# Varying an antibody Fv against Thermus THEM4

The target is acyl-coenzyme A thioesterase THEM4 from Thermus.

Target sequence: MARNPFLDWLSPERFVRGEGRAELEVAVREEFLQARGAVHGGILASLLDTAMGSAAGSLGVRVVTADLNVSYLRPAVSHRLYVKAQVIYQGDRLYFVEGSVLDHNGSEVARGKGIFFRVG

Starting Fv, with VH and VL each numbered sequentially: VH: EVQLVQSGAEVKKPGSSVKVSCKASGGTFDGYIISWVRQAPGQGLEWMGGIHTYYDVTNYAQKFQGRVTITADESTSTAYMELSSLRSEDTAVYYCARGPKGFRGFDSWGQGTLVTVSS VL: NFMLTQPHSVSESPGKTVTISCTRSSGNIGSSYVYWYQQRPGSAPTTVIYRNNKRPSGVPDRFSGSIDSSSNSASLTISGLKTEDEADYYCQSLDSSTGNKVFGGGTKLTVL

A model of the two together, with the target as the first chain:
Amino acid sequence: MARNPFLDWLSPERFVRGEGRAELEVAVREEFLQARGAVHGGILASLLDTAMGSAAGSLGVRVVTADLNVSYLRPAVSHRLYVKAQVIYQGDRLYFVEGSVLDHNGSEVARGKGIFFRVG
Amino acid sequence: EVQLVQSGAEVKKPGSSVKVSCKASGGTFDGYIISWVRQAPGQGLEWMGGIHTYYDVTNYAQKFQGRVTITADESTSTAYMELSSLRSEDTAVYYCARGPKGFRGFDSWGQGTLVTVSS
Amino acid sequence: NFMLTQPHSVSESPGKTVTISCTRSSGNIGSSYVYWYQQRPGSAPTTVIYRNNKRPSGVPDRFSGSIDSSSNSASLTISGLKTEDEADYYCQSLDSSTGNKVFGGGTKLTVL
Repeated sequence: MARNPFLDWLSPERFVRGEGRAELEVAVREEFLQARGAVHGGILASLLDTAMGSAAGSLGVRVVTADLNVSYLRPAVSHRLYVKAQVIYQGDRLYFVEGSVLDHNGSEVARGKGIFFRVG
Repeated sequence: EVQLVQSGAEVKKPGSSVKVSCKASGGTFDGYIISWVRQAPGQGLEWMGGIHTYYDVTNYAQKFQGRVTITADESTSTAYMELSSLRSEDTAVYYCARGPKGFRGFDSWGQGTLVTVSS
Repeated sequence: NFMLTQPHSVSESPGKTVTISCTRSSGNIGSSYVYWYQQRPGSAPTTVIYRNNKRPSGVPDRFSGSIDSSSNSASLTISGLKTEDEADYYCQSLDSSTGNKVFGGGTKLTVL
């Protein structure tokens, strides 16, 4: 995996990708938490962006995020998060990707839709 | 300063259930995490589970999954731990402990409740 | 899943310094904060160190905490030992794979 200081800081585990899909897990650290103790929405967005970009990249391209929409469905009160992403449409330059974040109980806490642009 | 005051000692028969209370005195639970930790005679501390009192989300140690139920009532600032299908090895002092909202440790402990399981 | 291993007992004279270790069996000690609790005989635990090296209000500055990545351990150091420091001491950290709040086995400190 190429060096990425932000990704290193997130420290995702069991990171797998292939065939337009990606999955990862992350341990929830105290630094991820907002004032009331749920995972900060920015962390959830970052996890979705990582997994969704990786899903697109698994098709043999390099991509950058062009658009990311995040729906926050439930408070993310969890010691661990599970992230899944899947490409739903592959064009020549644009990749449409969906993602989901689950808590340790299997409840969906956030959902992403995004557009990734092929740069190489 | 917040004090956590627990219900009194109990003697129970094997196979029964016990419900221990933990009340905040001089403060509230207001989104704090309340955990239950037990200590068998002569043994160390063992975390059983906890509840985030604002979001009502529970997490239980796998060892106790299915036997323990943790609840909280914000209107009375009281948390409860119920342990079912009691065995003699459940004899222990049961502590409630409060942690700051974003912390994974504890900043206050109750006085402990001795639960004795004997025939 | 990991364990936190502490020495069963330590002893030292009043006025001296003692260090109690807490070694993590797998994974990195720095991946979760370490907390330390003091339990005097017959009493509930009280917190003496939180988030590796911070003291709650009312805890004397002779109590300090530290992390050593090379030995994969945390340490509680008590300087200027007093007889009232005689107690059991427990470290604690979160296991992110299970959500468990893992305690060390405890260390009995005797002040002789």

All the structures and binding outcomes here come from computed models of the complex, not from measurements.

1. The first variant is VH G102L, in CDR-H3, where the glycine only grazes the target's Glu30, Leu33 and Gly37. The way I read the prediction, this change is a non-event for binding. Leucine makes similarly faint contact, now with target Glu30, Leu33 and Gln34. There seems to be room for the larger side chain but no snug pocket to reward it, and the start remains the best design so far.

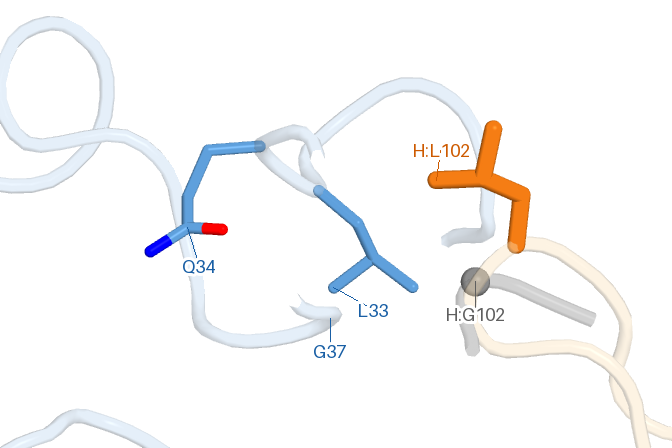
VH G102L beside target Leu33, Gln34 and Gly37, with the old residue in gray, the new one in orange and the target's residues in blue. In every panel, a dashed line is a polar contact in that particular model; the text goes by what most predictions agree on, which may be fewer bonds.

2. VL R51H replaces a CDR-L2 arginine that forms a salt bridge with target Glu30. With histidine installed, the Fv is predicted to be an equivalent binder, so arginine stays. His51 reaches the same glutamate through a hydrogen bond, which suggests that the carboxylate can be satisfied by a polar partner without a full positive charge.

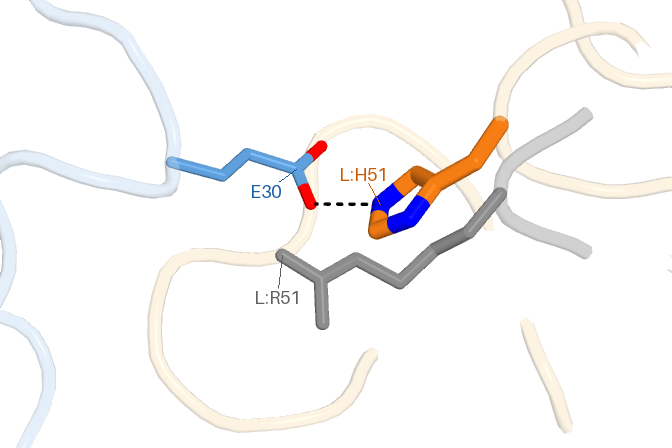
VL R51H next to target Glu30.

3. VH G31E puts an acid in CDR-H1, where the glycine lightly brushes target Arg36. The change probably makes no difference to binding, and it is set aside. Glu31 forms no lasting contact with the target. Opposite charges attract, but a flexible side chain that never settles against the arginine presumably gains little from being nearby.

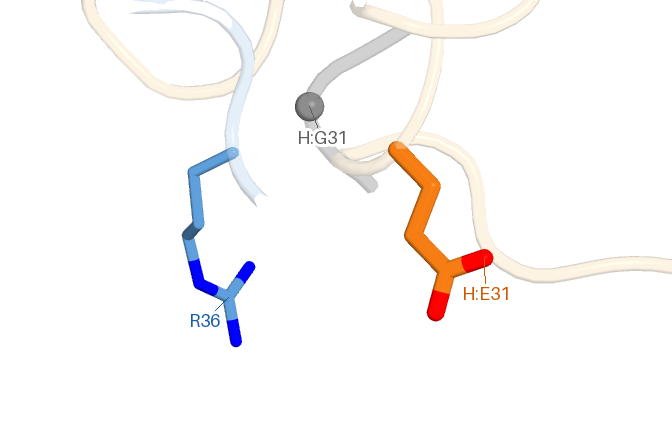
VH G31E with target Arg36.

4. VH R104T changes a CDR-H3 arginine that hydrogen-bonds to the backbone of target Val28, lies against target Glu30 and bonds to that glutamate through its own backbone. With threonine in place, modelled binding is about the same as for the best design so far, which keeps its arginine. Thr104 has no stable contact, and VH Lys101 comes away from target Arg36. Meanwhile VH Phe103 settles against target Glu30, so the loop may compensate by rearranging.

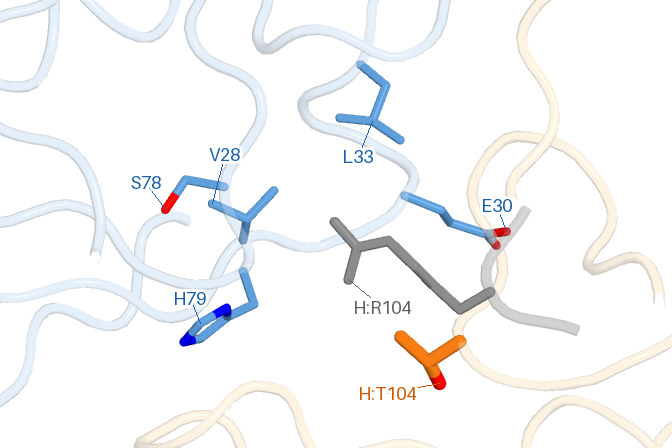
VH R104T among target Val28, Glu30, Leu33, Ser78 and His79.

5. VH I34V trims a CDR-H1 isoleucine that has no regular contact with the target. As I see it, the models call this change neutral for binding, and it is not carried forward. Valine doesn't engage the target either. Both side chains are branched and hydrophobic, so the swap likely leaves the local structure much as it was.

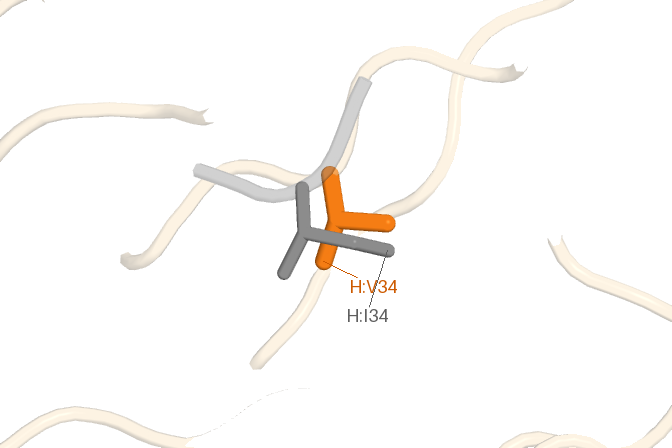
VH I34V, with no target residue near enough to show.

6. VL G99L adds a side chain to a CDR-L3 glycine whose backbone hydrogen-bonds to target His79. With leucine installed, the Fv is expected to be a far inferior binder, and glycine stays. The variant cannot be placed reliably on the target, so its contacts are unknown. Glycine fits tight spaces and adopts backbone angles that other residues avoid, so leucine may crowd the target or distort the loop.

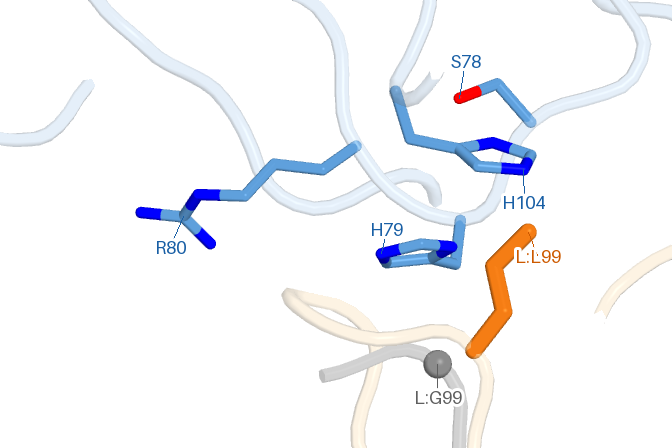
VL G99L laid onto the earlier design's pose, near target Ser78, His79, Arg80 and His104.

7. VH Y54F removes the hydroxyl from a CDR-H2 tyrosine that rests against target Arg36. In the prediction, this leaves binding essentially unchanged, so tyrosine is retained. Phenylalanine rests on the same arginine, implying that the ring supplies the contact. Elsewhere, the hydrogen bond from VL Gly99 to target His79 disappears at no evident cost.

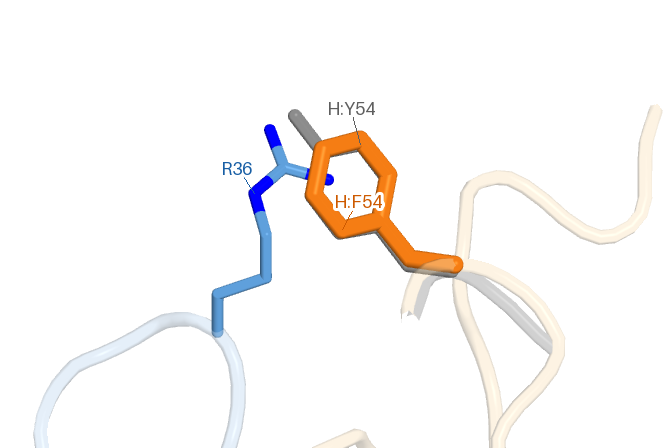
VH Y54F alongside target Arg36.

8. VL Y33D replaces a CDR-L1 tyrosine that lies across target Glu30 and Glu31 and hydrogen-bonds to the latter. With aspartate in place, computed binding roughly matches the best design so far, and the change is not kept. Asp33 puts a negative charge close to target Glu30, and VL Tyr35 loses its hydrogen bond to that glutamate. Both look unfavorable, so the contacts don't explain the tie.

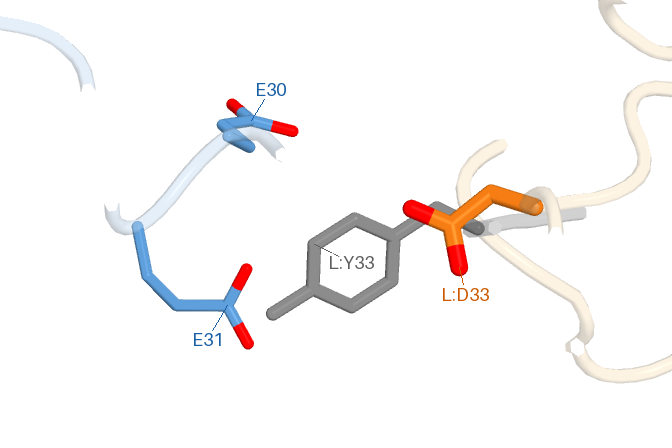
VL Y33D facing target Glu30 and Glu31.

9. VH Y55E changes a CDR-H2 tyrosine that hydrogen-bonds to target Gln34 and nestles against target Arg36, Ala38, Pro75 and Val77. The models say it probably impairs binding, so tyrosine stays. No trustworthy arrangement of the complex emerges for this variant. A likely reason is that glutamate cannot cover the largely nonpolar patch as a broad ring does, even with an arginine nearby to attract it.

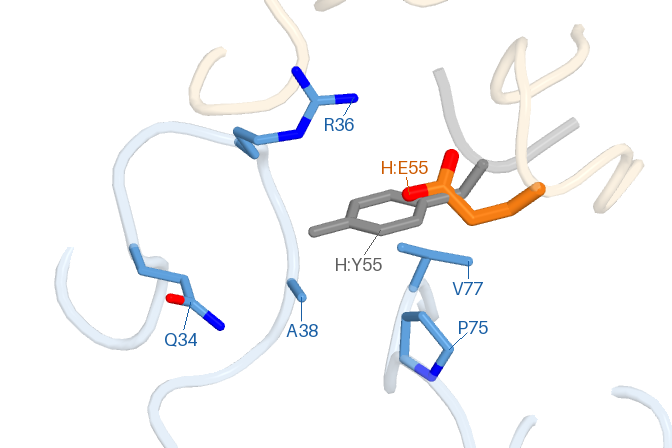
VH Y55E amid target Gln34, Arg36, Ala38, Pro75 and Val77.

10. VH F103L swaps out a CDR-H3 phenylalanine that just skims target Glu30. I read the computed result as a draw for binding, which leaves phenylalanine in place. Leucine sits more closely against the glutamate, while VL Gly99 loses its hydrogen bond to target His79. These shifts may offset each other or simply be minor, and either way the position doesn't appear to need a ring.

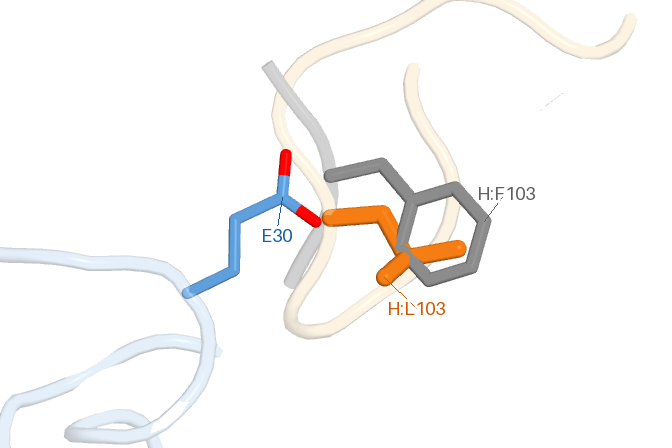
VH F103L beside target Glu30.

11. VH G102A adds a methyl group to the CDR-H3 glycine at the fringe of target Glu30, Leu33 and Gly37. With alanine installed, the models expect an equally good binder, and the change is left behind. The methyl does tuck against target Leu33, but this small hydrophobic contact is apparently not enough to matter.

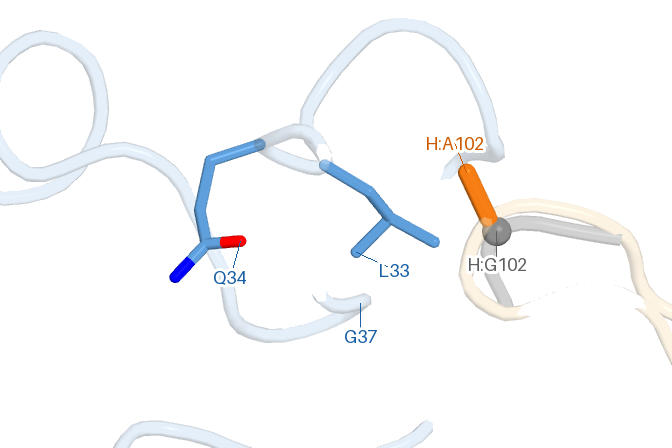
VH G102A near target Leu33, Gln34 and Gly37.

12. VL Y33F takes the hydroxyl off the tyrosine that covers target Glu30 and Glu31 and hydrogen-bonds to Glu31. The change is predicted to have no real effect on binding, so tyrosine remains. Phenylalanine still leans on Glu30 but lets go of Glu31. Together with the aspartate variant, this suggests that the tyrosine's contacts contribute little overall.

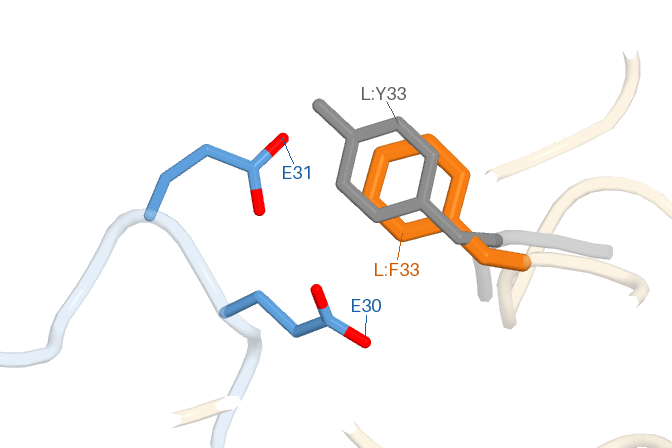
VL Y33F with target Glu30 and Glu31.

13. VH K101A shortens a CDR-H3 lysine that presses against target Arg36, bringing their positive charges close. With alanine in place, predicted binding is stronger than for the best design so far, and the change is carried forward. Ala101 still touches the arginine, so the gain plausibly comes from removing repulsion while keeping contact. It comes despite the loss of the hydrogen bond between VL Gly99 and target His79.

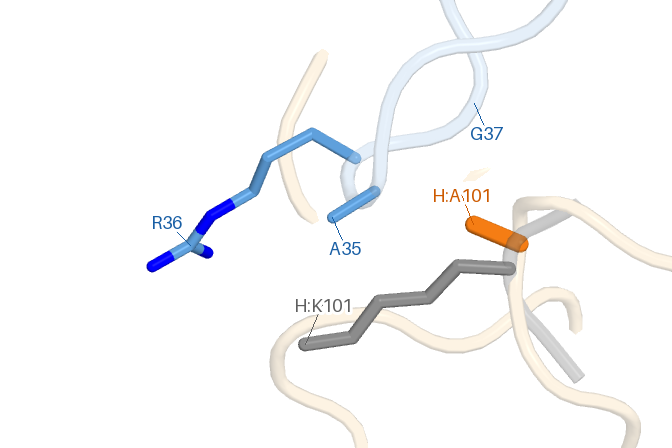
VH K101A next to target Ala35, Arg36 and Gly37.

14. VH G102S is made next to the new alanine, where the glycine now lightly touches target Glu30 and the stretch from Leu33 to Gly37. The way I see it, this is a predicted gain for binding, and it joins the best design so far. Serine has the same faint contacts, so they don't account for the result. It might steady the loop or suit the polar surroundings. Leucine and alanine were tried with VH Lys101 still present, so they aren't a clean comparison.

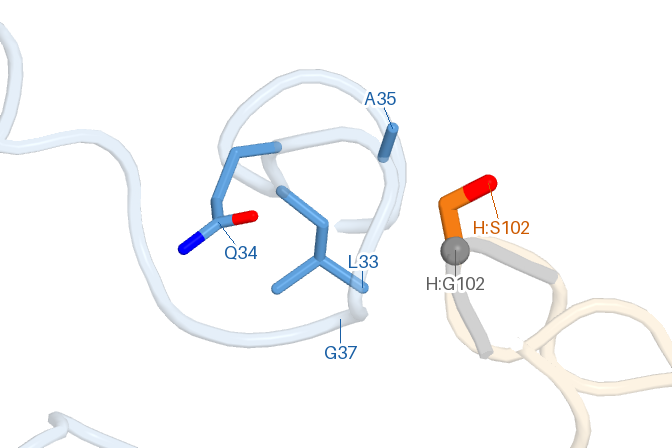
VH G102S along target Leu33, Gln34, Ala35 and Gly37.

15. VH H52N replaces a CDR-H2 histidine that hydrogen-bonds to the backbone of target Arg36 and sits against target Val77. With asparagine installed, the Fv is modelled as a superior binder, and this change is kept too. Asn52 preserves the hydrogen bond and gives up the valine contact. The smaller amide may make that bond with less crowding, though the contacts alone don't establish why it helps.

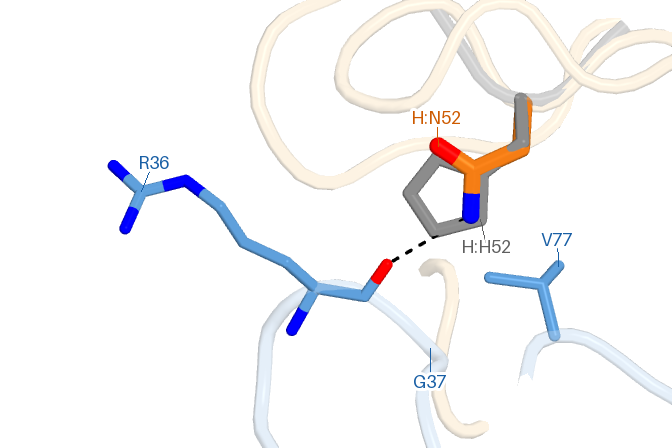
VH H52N beside target Arg36, Gly37 and Val77.

16. VH Y55N puts a small, neutral amide in place of the tyrosine that bonds to target Gln34 and spans target Arg36, Ala38, Pro75 and Val77. The change is predicted to impair binding severely, and it is dropped. Asparagine only brushes Pro75 and Val77, and a new hydrogen bond from VH Tyr54 to target Arg36 doesn't make up the difference. As with glutamate, losing the tyrosine's broad surface and its reach to Gln34 is the likely cause.

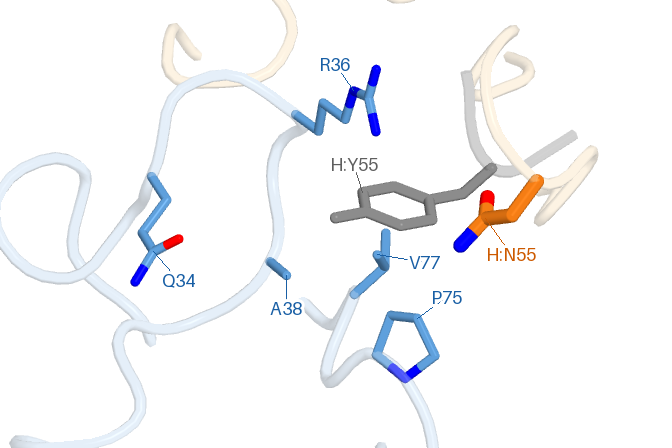
VH Y55N among target Gln34, Arg36, Ala38, Pro75 and Val77.

The best design overall carries VH K101A, G102S and H52N, with VL unchanged, and is predicted to bind far better than the start.

Final sequence: VH: EVQLVQSGAEVKKPGSSVKVSCKASGGTFDGYIISWVRQAPGQGLEWMGGINTYYDVTNYAQKFQGRVTITADESTSTAYMELSSLRSEDTAVYYCARGPASFRGFDSWGQGTLVTVSS VL: NFMLTQPHSVSESPGKTVTISCTRSSGNIGSSYVYWYQQRPGSAPTTVIYRNNKRPSGVPDRFSGSIDSSSNSASLTISGLKTEDEADYYCQSLDSSTGNKVFGGGTKLTVL

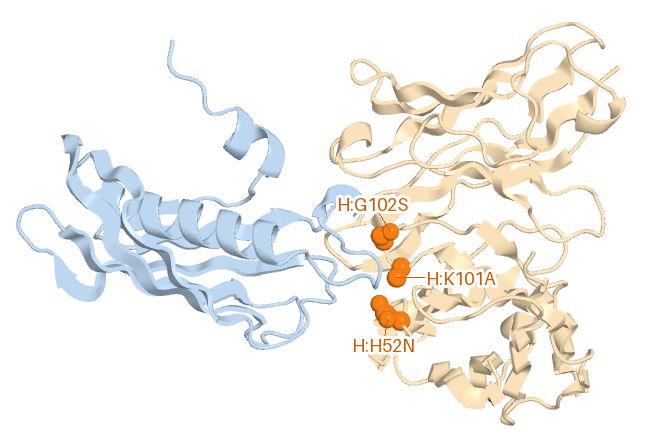
The final complex, with the target in pale blue, the binder in pale orange and the side chains that differ from the start as orange spheres.

So what does this target want from a binder? The predictions favor a VH that surrounds target Arg36, with Asp30 for a salt bridge, an aromatic ring at 54, a small uncharged residue at 101 and asparagine at 52 to bond to the arginine's backbone. They also favor tyrosine at VH 55, reaching target Gln34 and covering the patch around Ala38, Pro75 and Val77, with VH Val57 alongside. With alanine at VH 101, serine is preferred over glycine at 102.

Target Glu30 is the other hub, held by VH Arg104 and by VL Tyr33, Tyr35 and Arg51, while VL Ser96 rests on target Ala27. This side looks more forgiving, since the single changes at VH 104, VL 33 and VL 51 all leave predicted binding about level.

The models argue against a positive charge at VH 101, against trading VH Tyr55 for a smaller polar or acidic residue, and against bulk at VL 99, where glycine's size or flexibility seems to matter more than its hydrogen bond.